# Side-chain mutations in a minibinder against a hypersensitive response-inducing protein

A methionine carried on a loop is the most distinctive residue of this site on the hypersensitive response-inducing protein from Sordariomycetes. Its flexible, hydrophobic side chain lies among residues from the first and third helices of an 84-residue minibinder. All structures and binding effects described here are computed, and none has been measured.

Target sequence: MKFSAVILATAAATGATADAVFNVRDFTASCTPHSAMCSYSFNVIQPGTMDTEGYDCTAKVPGAGPGELPEVKAGTCLPSSRTFDVVRSDEGLTLTVSVQVSPNSFTKGSHLIPNKEIKTVKGDTPTGDVQAYDGPKDFPLERVD

Starting binder sequence: SRAGYISWGRGMVVPLKEELERHRGRDPALRRRIRRIIRKLRRALKGDPGIDWDELVKEVRALTRVVIAANERLQAERARRAAQ

Structure prediction before any mutation:
Amino acid sequence: MKFSAVILATAAATGATADAVFNVRDFTASCTPHSAMCSYSFNVIQPGTMDTEGYDCTAKVPGAGPGELPEVKAGTCLPSSRTFDVVRSDEGLTLTVSVQVSPNSFTKGSHLIPNKEIKTVKGDTPTGDVQAYDGPKDFPLERVD
Amino acid sequence: SRAGYISWGRGMVVPLKEELERHRGRDPALRRRIRRIIRKLRRALKGDPGIDWDELVKEVRALTRVVIAANERLQAERARRAAQ
Repeated sequence: MKFSAVILATAAATGATADAVFNVRDFTASCTPHSAMCSYSFNVIQPGTMDTEGYDCTAKVPGAGPGELPEVKAGTCLPSSRTFDVVRSDEGLTLTVSVQVSPNSFTKGSHLIPNKEIKTVKGDTPTGDVQAYDGPKDFPLERVD
Repeated sequence: SRAGYISWGRGMVVPLKEELERHRGRDPALRRRIRRIIRKLRRALKGDPGIDWDELVKEVRALTRVVIAANERLQAERARRAAQ
């Protein structure tokens, strides 16, 4: 059986019809060697809107442990009102961007960063070993409720 | 809610100011309409009781559609010039 038949059946079973509501560019995430701090940085664009150049999103937060990429709550994308969250699961880190599109509604998009795209960068000493993102710098964020 | 209007309104001023810059030196009617809406948004954010938030939301949505269409025309003009 072709793998395509399995994919079609899997897609139908999940019912996941995801529209890309944001595009992420220049995504970086790393912990600083010999520091408690880690950082996330990226540009986010909302296609099909007035937003053509995107907004820069950043967070610098204490790691989840020594050199371990942390969760983020309400990271900022100034000067815009967009925010982002990073949530850890067994599968990796899920990035979610949110923007208010009316007084009573938000648009949210997310992307799973799988554990295989997170690498340990060796330092001079064991306390210098830190996690860093080593996957695609650009990826879409799919609509979530 | 009141908080929802305020947060949304603050968020809209930023992209509208960017659109004024994008259309500098062109489409003066569009630019005037954008400036008028920014002023209404700022008045509403300062608590002007003469501003009906629900009507302002409708006005901003209508303006947004016009701006998107104008941006598409600008991109098409640039594509034609690049192909020459």

In the starting model, this methionine, target Met50, is surrounded by binder Pro15, Leu16, Glu19, Thr64, Val67 and Ile68. The binder's N-terminal region meets a second patch, running from target Gln100 to Asn104. Each mutant is made from the best design so far and compared with it.

## Mutant 1: W8Q

The W8Q binder is predicted to underperform the starting design by a wide margin. Binder Trp8, in helix 1, rests against target Gln100, Ser102 and Pro103, and its backbone hydrogen-bonds to Gln100. With glutamine there, the binder cannot be placed reliably on the target. A smaller, polar side chain probably cannot replace the broad surface of the indole ring, and Trp8 is retained.

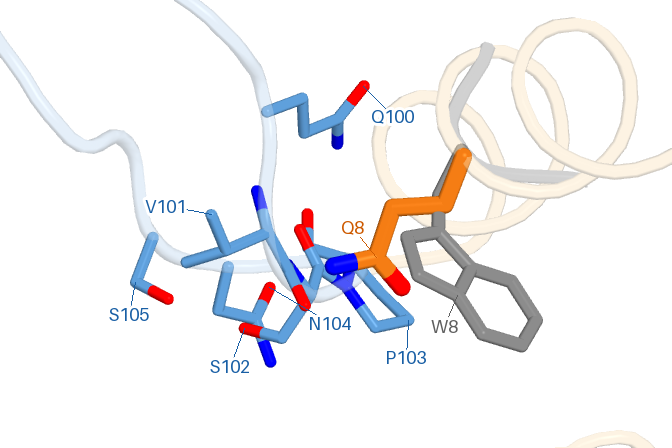
W8Q overlaid on the earlier design's pose, with the old side chain in gray, the new one in orange and target Gln100 to Ser105 in blue. These views use one predicted model apiece and draw its polar contacts as dashes; only those that persist from model to model count as bonds in the text.

## Mutant 2: S7P and E18Q

Here S7P and E18Q together sharply lower predicted binding. Both positions are in helix 1, where Ser7 hydrogen-bonds to target Gln100, and Glu18 lies against target Tyr55 and hydrogen-bonds to it. The mutant has no well-defined binding mode. Proline removes the hydroxyl and may distort the helix, while glutamine removes a charge, but their effects cannot be separated. Neither is kept.

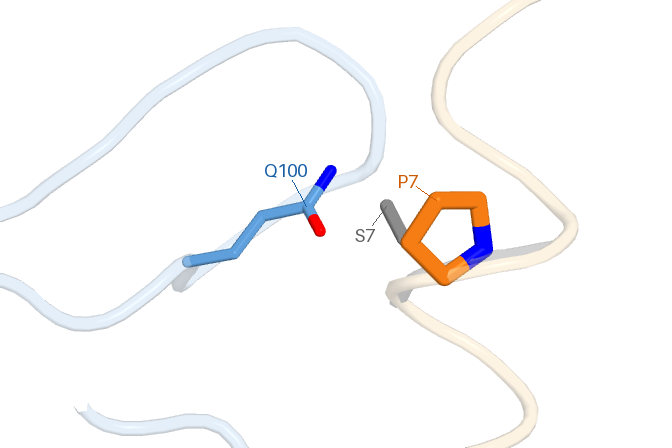
S7P overlaid on the earlier design's pose, with target Gln100.

## Mutant 3: G4Y

With G4Y, the binder is expected to hold the target far less firmly. Gly4, early in helix 1, hydrogen-bonds through its backbone to target Gln100, whereas the mutant yields no dependable complex. A backbone that comes this close to the target may leave too little room for an aromatic ring. The mutation is discarded.

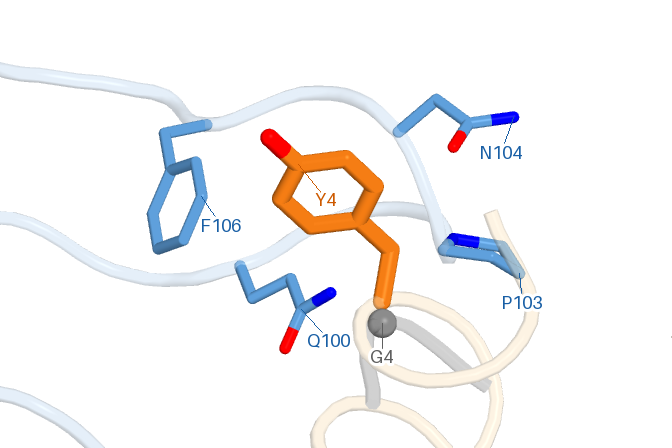
G4Y overlaid on the earlier design's pose, with target Gln100, Pro103, Asn104 and Phe106.

## Mutant 4: P15F

For P15F, computed affinity is down. Binder Pro15 touches target Met50 from within helix 1, and with phenylalanine in its place the binder's position becomes uncertain. The large ring may be hard to fit among the side chains already gathered around the methionine. The starting design remains the best so far.

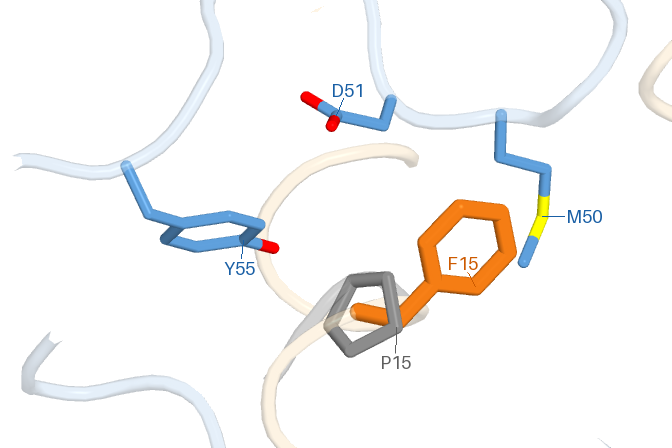
P15F overlaid on the earlier design's pose, with target Met50, Asp51 and Tyr55.

## Mutant 5: S1T and S7K

Predicted affinity for the S1T and S7K mutant falls steeply. Ser1, in the binder's N-terminal loop, makes a backbone hydrogen bond to target Asn104, and binder Ser7 bonds to target Gln100. No reliable arrangement emerges for the mutant. Threonine could in principle keep a backbone bond, while a long, charged lysine seems a poor substitute for a short hydroxyl, although the pair does not show which is responsible. Both are dropped.

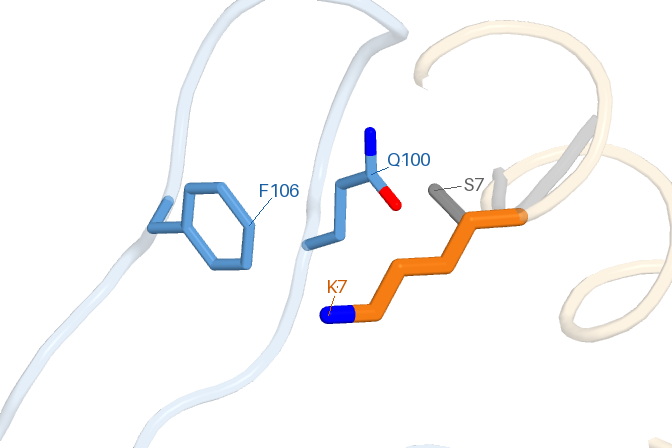
S7K overlaid on the earlier design's pose, with target Gln100 and Phe106.

## Mutant 6: R81Q

Compared with the best design so far, the R81Q mutant ranks higher for predicted binding. Position 81 is near the end of helix 3, where neither arginine nor glutamine makes a lasting contact with the target. The mutation removes a positive charge from an arginine-rich binder, but the contacts do not explain the gain. R81Q is carried forward.

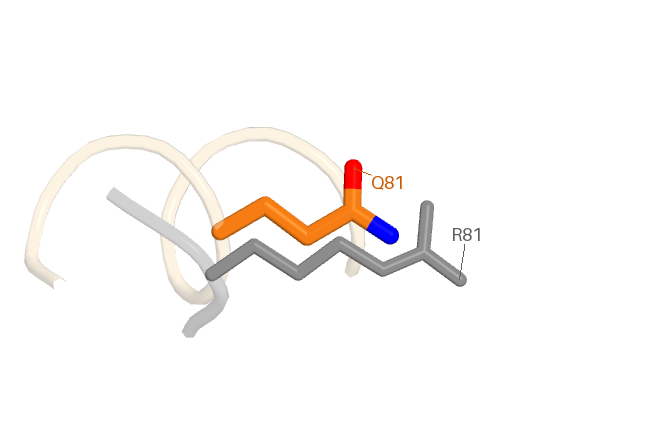
R81Q with the old binder overlaid on the new pose and no target residue near enough to be drawn.

## Mutant 7: Y5A and W8Y

The binder carrying Y5A and W8Y is predicted to fall far short of the best design so far. In helix 1, Tyr5 leans on target Pro103, and Trp8 covers target Gln100 through Pro103. After mutation, the complex is no longer modelled with confidence. Aromatic rings pair well with proline, so removing one and shrinking the other plausibly weakens this patch, though the share of each is unknown. Neither mutation is kept.

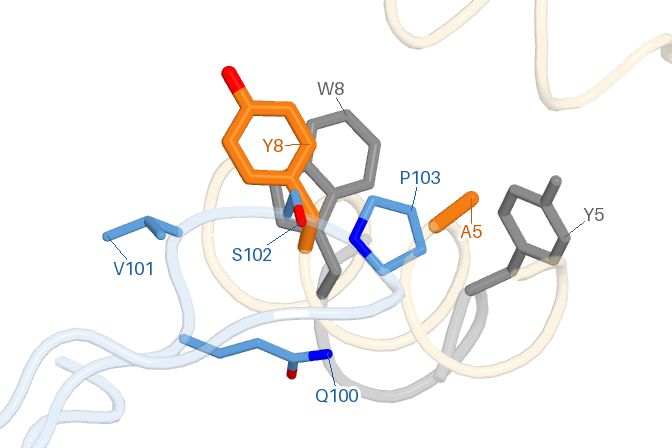
Y5A and W8Y overlaid on the earlier design's pose, with target Gln100, Val101, Ser102 and Pro103.

## Mutant 8: L16A

Here L16A greatly lowers computed binding. Leu16, in helix 1, presses against target Met50, and the alanine mutant has no clear placement on the target. A methyl group is probably too short to reach the methionine, leaving a gap in its hydrophobic surroundings. Leu16 stays.

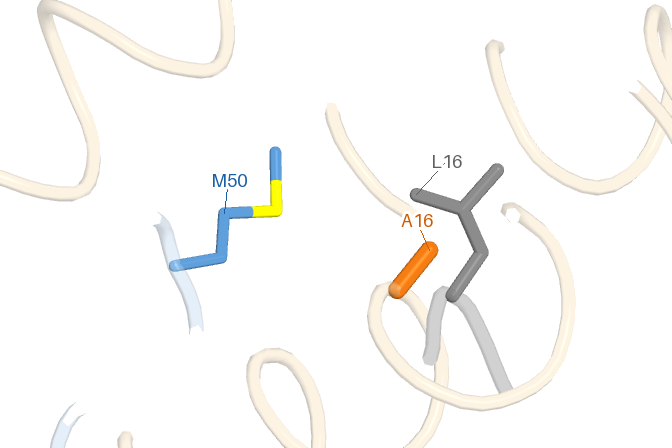
L16A with target Met50.

## Mutant 9: G4A and T64K

With G4A and T64K, the binder is predicted to hold the target more firmly. Binder Ala4 keeps the backbone hydrogen bond to target Gln100 and adds contact with target Pro103. In helix 3, Lys64 lies against target Met50 as threonine does, presumably through the aliphatic part of its side chain.

Alanine favors a helix more than glycine does, and its methyl group may fit a space too small for the tyrosine of mutant 3. Neither mutation is tested alone, however, so the gain belongs to the pair. Both are carried forward with R81Q.

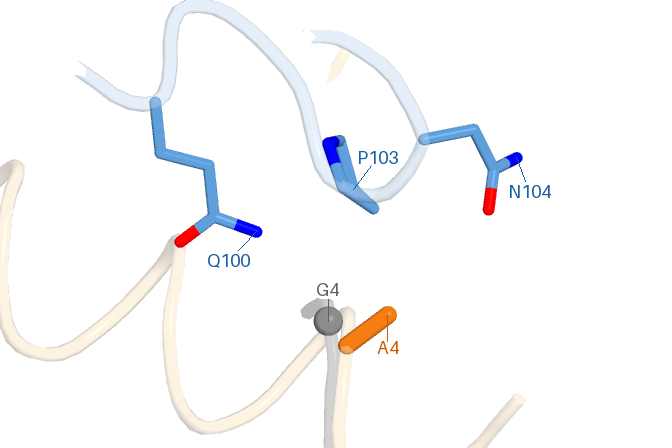
G4A with target Gln100, Pro103 and Asn104.

## Mutant 10: S7N

For S7N, modelled affinity is down. Both serine and asparagine at this helix 1 position hydrogen-bond to target Gln100, so the contacts alone do not account for the loss. The shorter serine may make the bond with better geometry, which would also fit the poor results of the pairs containing S7P and S7K. Ser7 is retained.

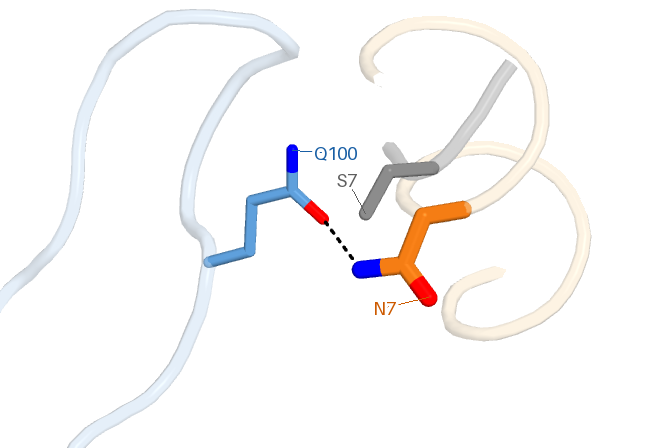
S7N with target Gln100.

## Mutant 11: P15A

Predicted affinity for the P15A mutant goes up. In the best design so far, binder Pro15 only grazes target Met50 and Tyr55, and alanine just brushes Met50. The larger changes are elsewhere. Binder Glu18 gives up its hydrogen bond and packing with target Tyr55 and meets target Pro79, while binder Val14 loses its close contact with Pro79. In helix 3, Gln75 now touches target Thr52, and Arg78 forms a salt bridge with target Glu53.

Proline interrupts a helix's backbone hydrogen bonding, so alanine may let helix 1 relax and the binder settle differently, without the bulk of the phenylalanine in mutant 4. P15A is carried forward.

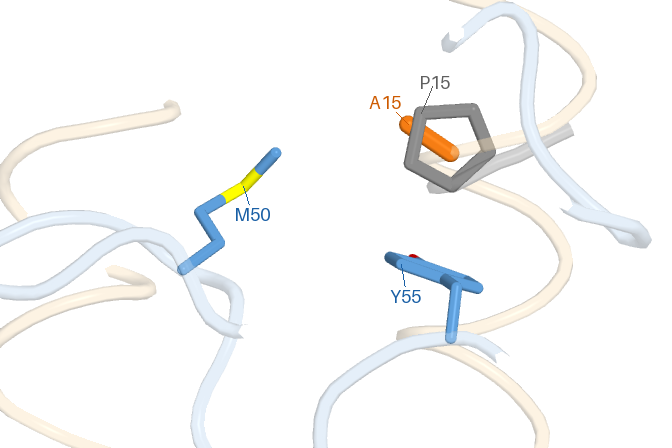
P15A with target Met50 and Tyr55.

## Mutant 12: V14I

Set against the best design so far, the V14I mutant ranks higher for computed binding. Val14, in helix 1, now scarcely reaches the target loop residues Pro79 and Ser80, whereas isoleucine sits against Ser80. The extra carbon appears to close a small gap while preserving a branched, hydrophobic shape. V14I is kept.

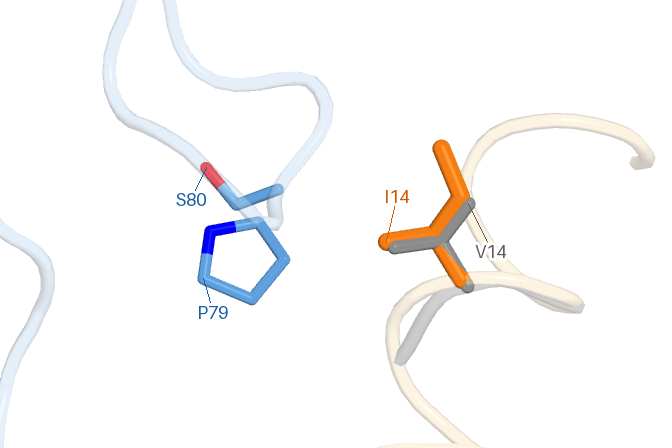
V14I with target Pro79 and Ser80.

## Mutant 13: N71I

The N71I binder is predicted to perform much worse than the best design so far. Asn71, in helix 3, hydrogen-bonds to the backbone of target Met50. Isoleucine instead lies against target Met50 and Thr52, and binder Gln75 loses its contact with Thr52. The nonpolar contact probably cannot make up for depriving the loop's backbone of a polar partner. Asn71 stays.

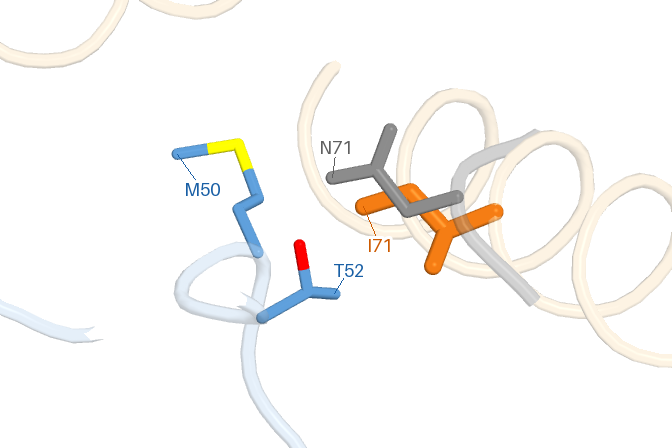
N71I with target Met50 and Thr52.

## Mutant 14: R22L

Here R22L strongly lowers predicted binding. Arg22, in helix 1, hydrogen-bonds to target Thr52 and forms a salt bridge with target Glu53. The leucine mutant cannot be positioned with any certainty. Its shorter, nonpolar side chain can make neither interaction, which likely leaves it ill suited to this polar, acidic stretch of the loop. Arg22 is retained.

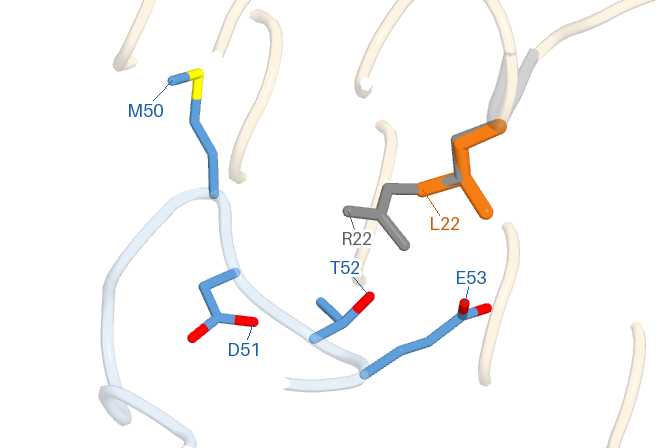
R22L overlaid on the earlier design's pose, with target Met50, Asp51, Thr52 and Glu53.

## Mutant 15: I68E

With I68E, the binder is expected to grip the target much less firmly. Ile68, in helix 3, nestles against target Thr49 and Met50. The mutant adopts a different pose, in which Glu68 touches target Lys73. Burying a carboxylate beside the methionine is probably costly enough to disfavor the original arrangement. The mutation is discarded.

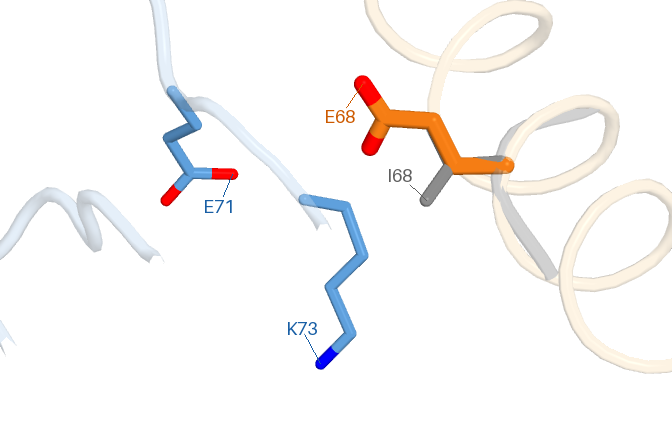
I68E with the old binder overlaid on the new pose, showing target Glu71 and Lys73.

## Mutant 16: I68V

For I68V, predicted affinity is down. Binder Val68 still touches target Thr49 and Met50, as isoleucine does, but with one carbon fewer it presumably fills the space less completely. The loss is milder than with glutamate, suggesting that this position depends on hydrophobic character first and size second. Ile68 is retained.

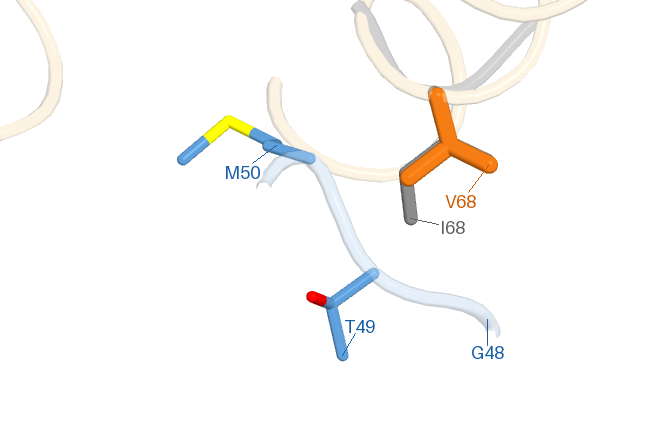
I68V with target Gly48, Thr49 and Met50.

## The best design and what the target favors

The best design overall is mutant 12, which carries G4A, V14I, P15A, T64K and R81Q. Its predicted binding is far better than that of the starting design, and its interface is modelled with confidence.

Final binder sequence: SRAAYISWGRGMVIALKEELERHRGRDPALRRRIRRIIRKLRRALKGDPGIDWDELVKEVRALKRVVIAANERLQAERARQAAQ

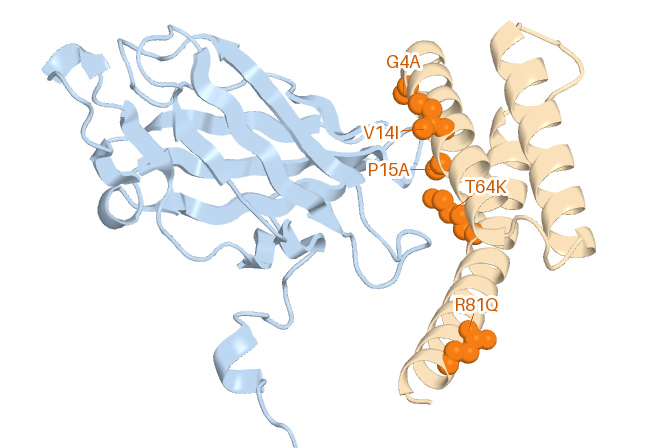
The whole final complex, with the target in pale blue, the binder in pale orange and the side chains that differ from the start as orange spheres.

The predictions favor a largely hydrophobic enclosure for target Met50, with full-sized aliphatic side chains at binder Leu16 and Ile68 and further contact from binder Glu19, Lys64 and Val67. Along the same target loop they favor polar partners: binder Asn71 for the Met50 backbone and binder Arg22 for Thr52 and Glu53, joined in the model by binder Gln75 and Arg78.

At the patch from target Gln100 to Pro103, the favored binder has a broad aromatic Trp8 accompanied by Tyr5, a short hydrogen-bonding Ser7 and a small residue such as alanine at position 4. Further along helix 1, isoleucine at 14 reaches target Ser80, and alanine at 15 is preferred to proline. The predictions argue against bulky rings at binder positions 4 and 15, smaller side chains at 8, 16 and 68, a longer one at 7, a negative charge at 68, and nonpolar replacements for the hydrogen-bonding residues at 22 and 71.